# Designing an antibody Fv against UPF0213 protein H16_B0156

The target is UPF0213 protein H16_B0156 from Cupriavidus necator: MSADSAWYLYLLECTGDSIYTGITTDVARRFAEHLSGKGAKYTRSRKPIRVLGQLRFDTKSEALKAEIEIKRLSSTQKRAFCAQLPATEPAR

The starting Fv, numbered sequentially along its heavy (H:) and light (L:) chains: VH: QVQLQQSGPRLVRPSQTLSLTCAISGDSITSKLVAWSWIRQSPSRGLEWLGRTAYNSRWRNDYAVSVKSRITVNPDTSRNQFTLQLNSVTPEDTALYYCARDSLLKFYFDIWGQGTLVTVSS VL: QSALTQPASVSGSPGQSITISCTGTSSLIGDNRFLSWYQQHPDKAPKVLLYEVSKRASGVSSRFSGSKSGNTASLTISGLQAEDQADYHCSSLGGGNRWVFGGGTKLTVL

Every structure and outcome here is predicted, and none comes from measurement.

## CDR-H2 and the target loop at Pro86

Step 1. The binder with H:R60K is a stronger predicted hit than the starting design. H:Arg60 touches target Pro86 and hydrogen-bonds to the backbone of Leu85 (target residues carry no prefix). Lysine gives up that bond and lies along Gln84, Leu85 and Pro86, so its slimmer tip may fit this stretch better. This variant becomes the template, the best design so far, on which further mutations are made.

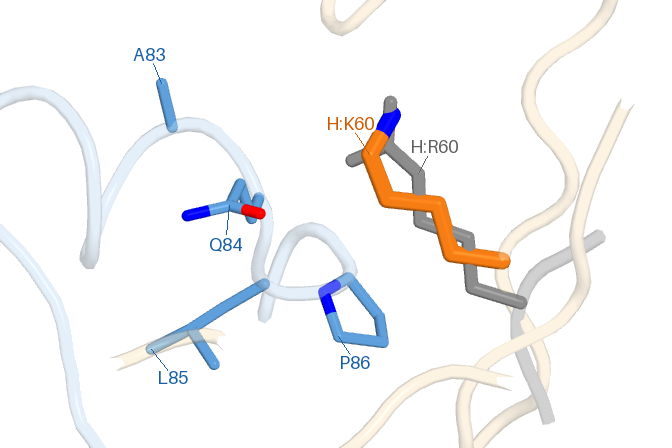
H:R60K beside target Gln84, Leu85 and Pro86, with the old side chain gray, the new one orange and target residues blue. Here and below, any dashes link polar atoms that lie close in one sampled model; the text counts only contacts that most of the models share.

Step 2. Computed against the template, H:A54L is positive for binding and is kept. Alanine makes no steady contact, whereas leucine reaches Pro86, whose nonpolar ring plausibly suits it. H:Arg58 also meets Pro86, and H:Lys32 and H:Lys60 gain hydrogen bonds to the target backbone, so the benefit may be partly indirect.

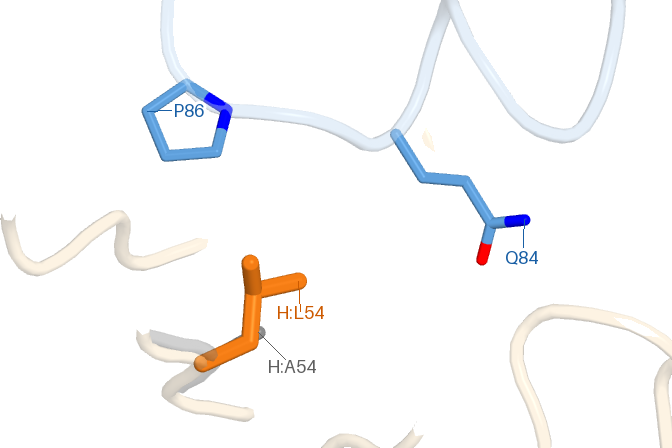
H:A54L near target Gln84 and Pro86.

## The loops around target Phe81 and Gln84

Step 3. Our model estimates that L:D31S + L:L93F leaves binding about the same, so the template stands. Position L:31 in CDR-L1 stays off the target. In CDR-L3, phenylalanine rests against Gln84 as leucine does, and the larger ring finds no new partner.

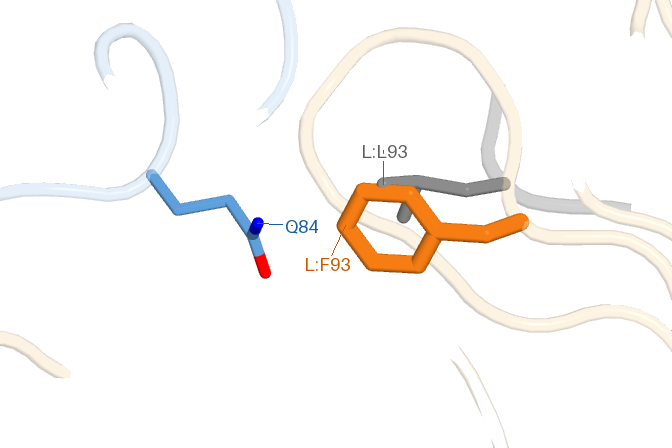
L:L93F beside target Gln84.

Step 4. As a variant of the template, H:D102N is predicted to be an equally effective binder. This CDR-H3 aspartate only grazes Gln84, and asparagine holds no lasting contact, which suggests that the negative charge contributes little.

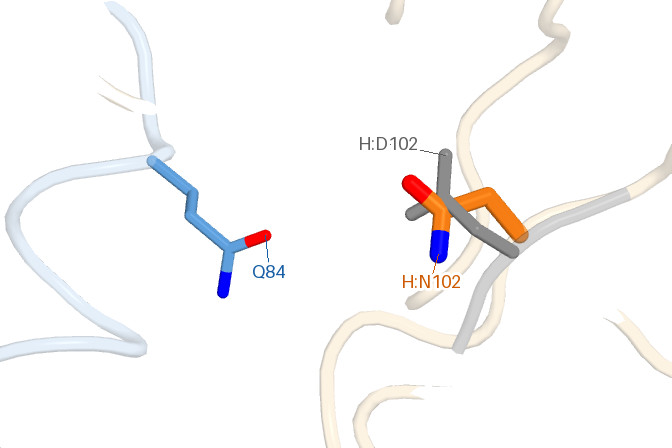
H:D102N near target Gln84.

Step 5. The binder is altered by H:L33I + H:L104W. Its predicted grip is greatly loosened. In the template both leucines lean on Phe81, and H:Leu104 also holds Gln84 through packing and a hydrogen bond from its own backbone. The variant cannot be placed reliably, so its contacts are unknown. Tryptophan may be too bulky here, but either mutation could be responsible.

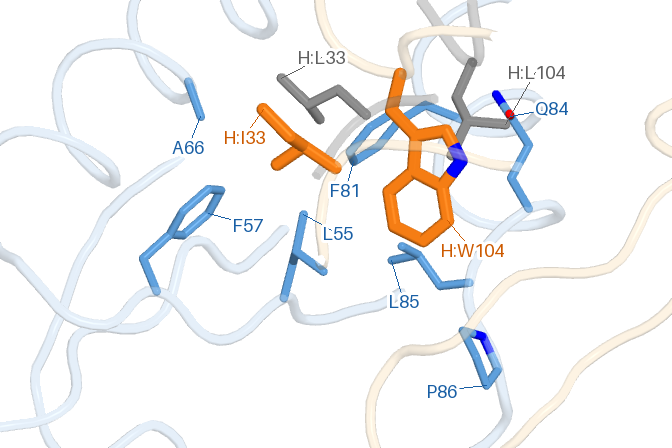
H:L33I + H:L104W among target residues including Leu55, Phe57, Phe81 and Gln84.

Step 6. The binder with H:F107W is modelled as a hit comparable to the template. The CDR-H3 phenylalanine covers Gln77 and Ala80, while tryptophan shifts to Leu73 and Phe81. This new nonpolar packing may be offset by the loss of the bonds from H:Lys32 and H:Lys60 to the target backbone.

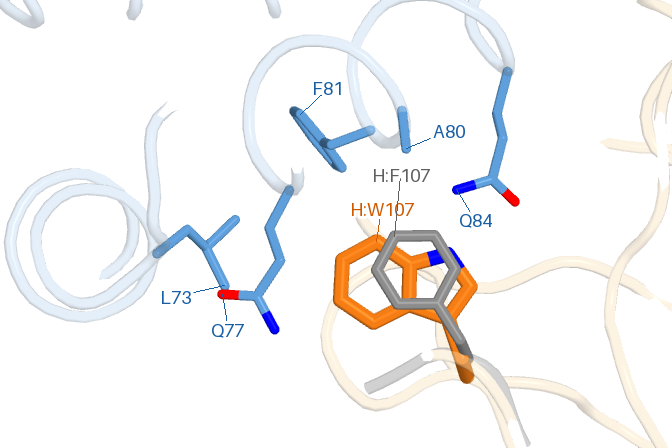
H:F107W with target Leu73, Gln77, Ala80 and Phe81.

Step 7. Computed against the template, H:L54A + H:D102T is flat for binding. The restored alanine only brushes Pro86, and threonine has no stable partner. Given step 2 we might expect a loss, and the contacts do not clearly explain its absence. The template retains H:Leu54, although its advantage may depend on context.

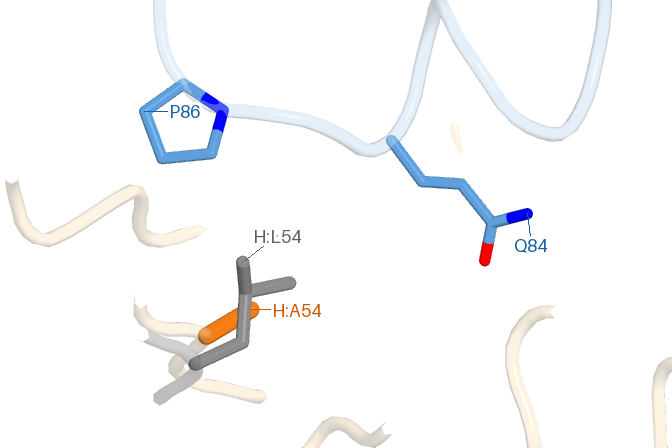
H:L54A near target Gln84 and Pro86.

Step 8. Our model estimates that H:L104V + H:F107V sharply diminishes binding. H:Val104 preserves the contacts with Phe81 and Gln84, but H:Val107 loses Gln77 and Ala80 and scarcely reaches Gln84. Uncovering that helical surface is a plausible cause, though neither mutation is tested alone and CDR-H2 contacts shift too.

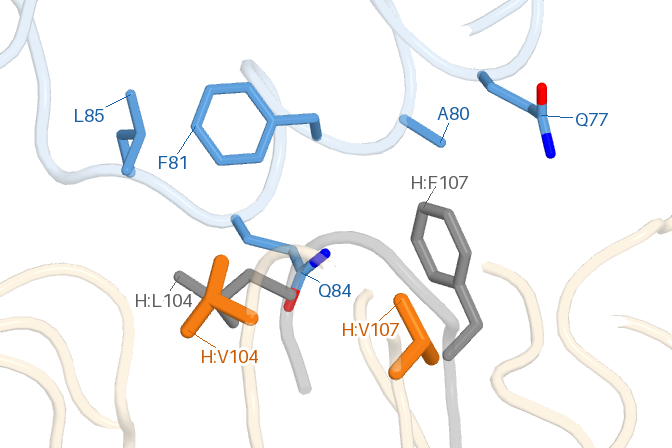
H:L104V + H:F107V facing target Gln77, Ala80, Phe81 and Gln84.

Step 9. As a variant of the template, H:D102T is expected to bind about equally well. Like asparagine, threonine gives up only a marginal contact with Gln84 at this position. Being neutral alone, it offers no evidence of a gain that masks a loss in step 7.

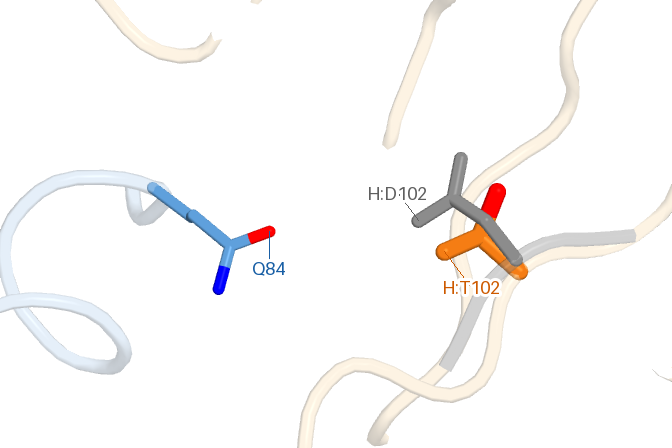
H:D102T near target Gln84.

## The target strand and the light-chain rim

Step 10. The binder is altered by H:N56Q. Its modelled grip is slightly loosened. H:Asn56 in CDR-H2 hydrogen-bonds to the backbone of the strand residues Gln54 and Arg56. Glutamine still touches Leu55 and Pro86 but makes neither bond, probably because its extra methylene puts the amide out of position.

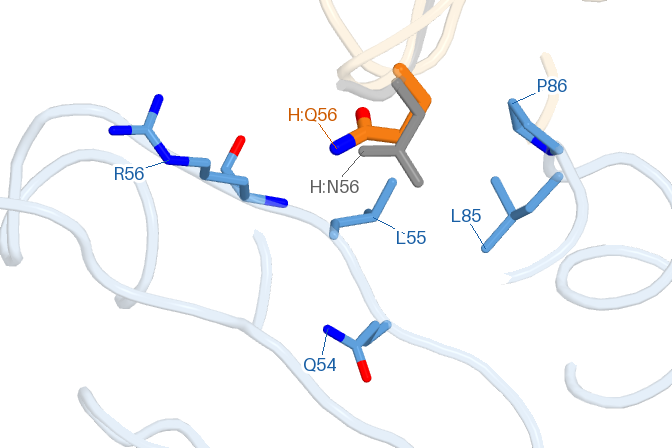
H:N56Q beside target Gln54, Leu55, Arg56 and Pro86.

Step 11. The binder with H:L33Y + L:N97W is a predicted hit on a par with the template. Tyrosine keeps Phe81 and adds Leu55. Tryptophan, in CDR-L3, retains the Gln84 contact and the bond to the Ala83 backbone while spreading over Ala80 and Ala83. Losses elsewhere, including the salt bridge from H:Arg58 to Glu89, may cancel the added packing.

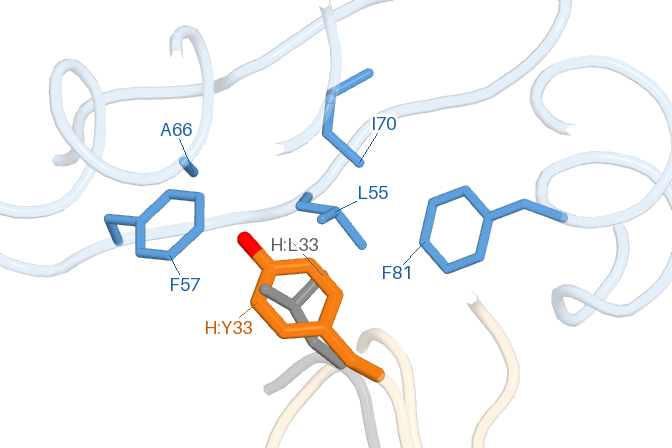
H:L33Y with target Leu55, Phe57 and Phe81.

Step 12. Computed against the template, L:F34T is neutral for binding. The CDR-L1 ring lies on Gln77 and Ala80, whereas threonine just skims Ala80. The ring appears dispensable, perhaps because H:Phe107 covers the same residues.

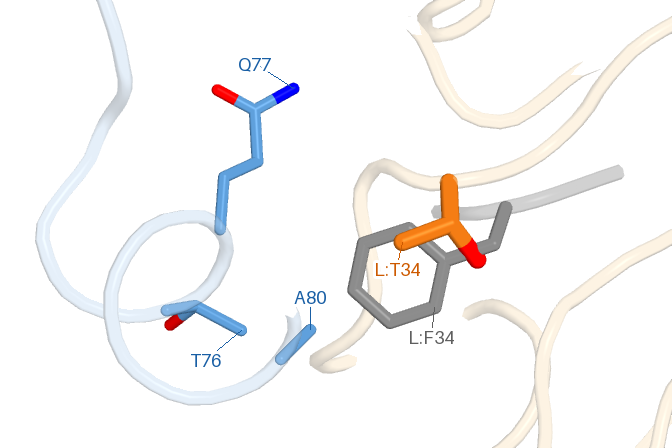
L:F34T facing target Thr76, Gln77 and Ala80.

Step 13. Our model estimates that H:N56V diminishes binding. Valine maintains the packing against Leu55 and Pro86, but its side chain cannot hydrogen-bond to the Gln54 and Arg56 backbone. Together with step 10, this suggests that packing alone cannot replace a well-placed amide.

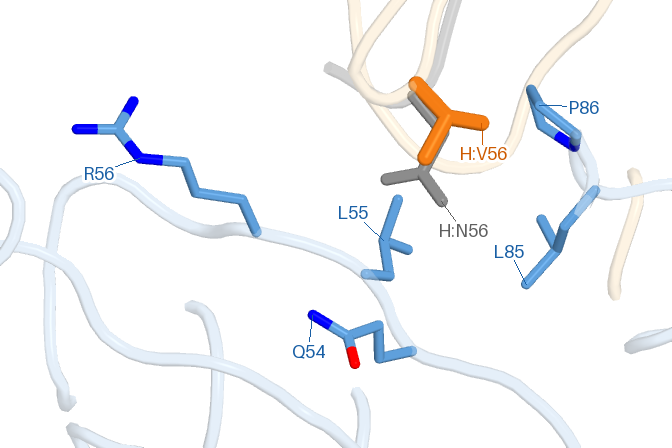
H:N56V beside target Gln54, Leu55, Arg56 and Pro86.

## The target helices and the neighboring strand

Step 14. As a variant of the template, H:L105I + L:R33E is a stronger predicted binder, and both mutations are carried forward. In CDR-H3, isoleucine keeps Glu69 and Phe81 and trades Ile70 for Leu73. In CDR-L1, arginine has no steady partner, while glutamate rests on Thr76 and hydrogen-bonds to Gln77. A carboxylate is a good acceptor for a glutamine amide, but we cannot divide the credit between the mutations.

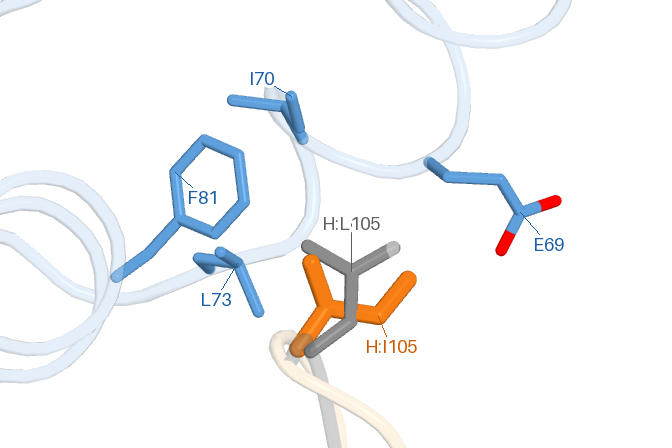
H:L105I among target Glu69, Ile70, Leu73 and Phe81.

Step 15. The new template is altered by H:K32Y. Its predicted grip stays much as it is. The CDR-H1 tyrosine keeps lysine's contact with Phe57 and adds hydrogen bonds to Asp58 and Glu62, while L:Glu52 loses its bond to Gln77. New polar bonds compete with water, which may limit their worth here.

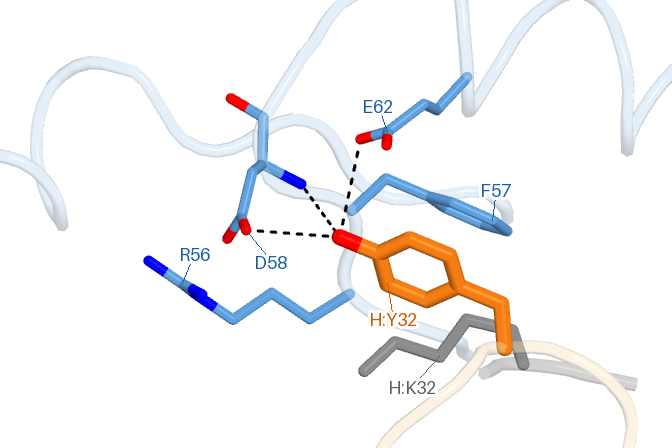
H:K32Y near target Phe57, Asp58 and Glu62.

Step 16. The binder with H:N56Q + H:S57N is computed to be a hit comparable to the template. Glutamine again forfeits the strand hydrogen bonds. However, H:Asn57 replaces a barely engaged serine, settles against Leu55 and Arg56, and bonds to the Arg56 backbone. The neighbor may thus compensate, although the template also differs from that of step 10.

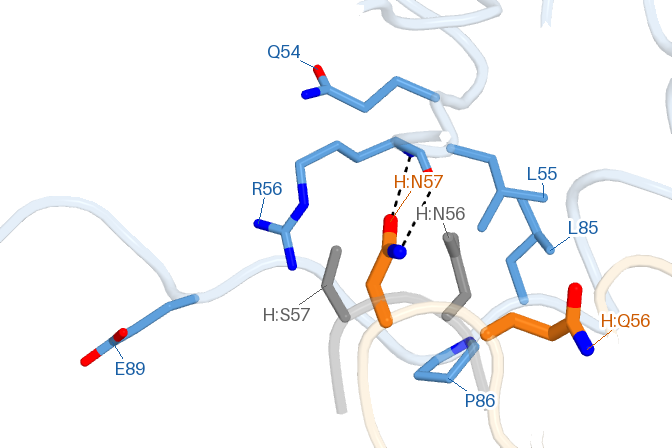
H:N56Q + H:S57N with target Leu55, Arg56, Leu85 and Pro86.

Step 17. Computed against the template, H:I105Y is flat for binding. Tyrosine holds Glu69 and Phe81 and touches Ile70 in place of Leu73, just as the original leucine does. This patch seems to accept large side chains of different shapes.

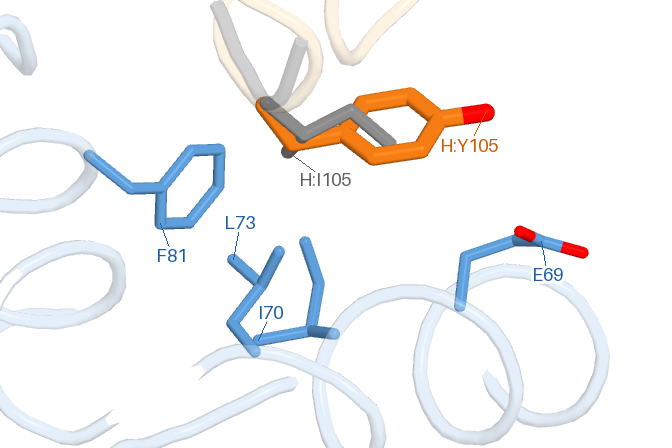
H:I105Y among target Glu69, Ile70, Leu73 and Phe81.

Step 18. Our model estimates that H:N56V, made on the current template, weakens binding. As in step 13, the Leu55 and Pro86 contacts survive and the bonds to the Gln54 and Arg56 backbone vanish. A penalty in both backgrounds strengthens the inference that these bonds matter.

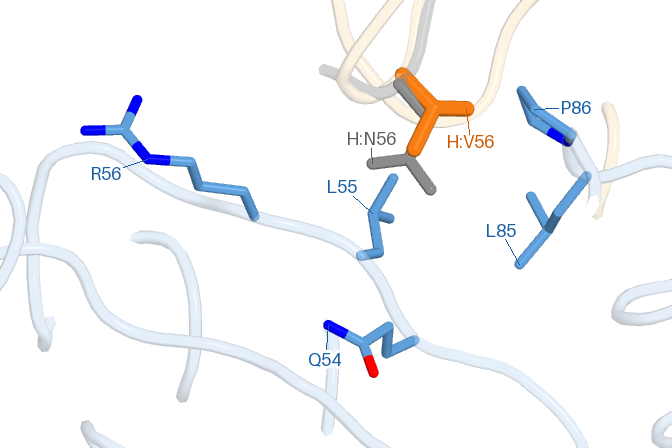
H:N56V next to target Gln54, Leu55, Arg56 and Pro86.

## The periphery of CDR-H1 and CDR-L2

Step 19. As a variant of the template, H:I29V + L:V53L is predicted to be about as effective. Both are conservative nonpolar exchanges, and neither position engages the target before or after. Polar contacts shift elsewhere, with L:Glu33 gaining a bond to Ser74 and H:Asn56 losing its bond to the Arg56 backbone, without evident net effect.

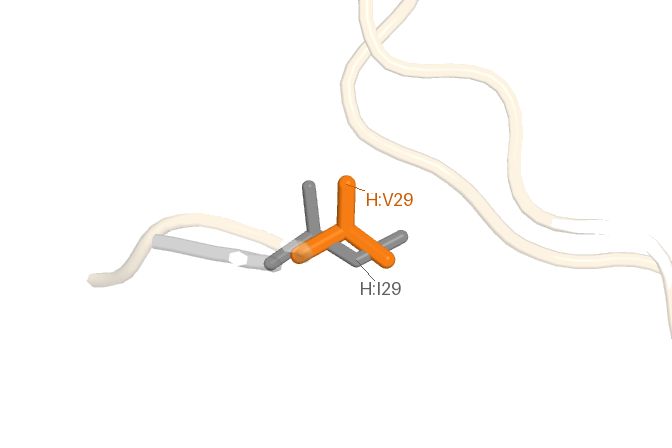
H:I29V, with no target residue near enough to be drawn.

## The interface as a whole

The best design is the template from step 14, carrying H:A54L + H:R60K + H:L105I + L:R33E, and it is predicted to bind far better than the start.

Its sequence: VH: QVQLQQSGPRLVRPSQTLSLTCAISGDSITSKLVAWSWIRQSPSRGLEWLGRTLYNSRWKNDYAVSVKSRITVNPDTSRNQFTLQLNSVTPEDTALYYCARDSLIKFYFDIWGQGTLVTVSS VL: QSALTQPASVSGSPGQSITISCTGTSSLIGDNEFLSWYQQHPDKAPKVLLYEVSKRASGVSSRFSGSKSGNTASLTISGLQAEDQADYHCSSLGGGNRWVFGGGTKLTVL

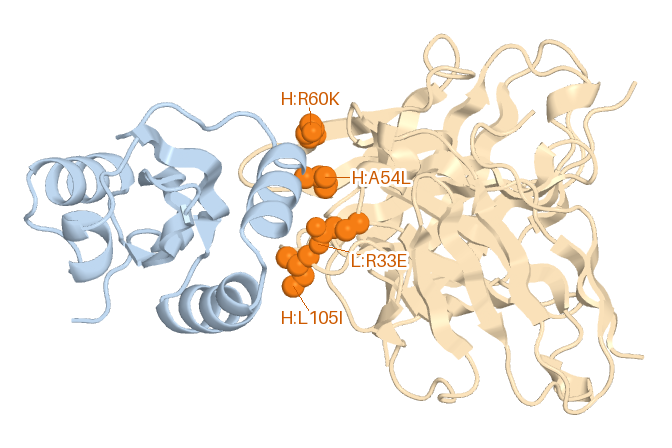
The final complex, with the target pale blue, the binder pale orange and side chains that differ from the start as orange spheres.

The predictions favor nonpolar cover for the target helix bearing Ala80 and Phe81, supplied by H:Leu33, H:Leu104, a large side chain at H:105 and an aromatic ring at H:107. Polar partners surround this core: H:Arg52 bonds to Gln84, while L:Glu33 and L:Glu52 bond to Gln77.

At the target strand they favor the short amide of H:Asn56, which reaches the backbone. At the Pro86 loop they prefer lysine to arginine at H:60 and, less certainly, leucine to alanine at H:54.

They disfavor valine at H:56 and, mildly, glutamine there without an accompanying change. The largest predicted losses come from changing H:Leu104 together with H:Leu33 or H:Phe107, so that group is best left intact. Extra aromatic bulk at the rim and substitutions at H:102 bring no predicted gain.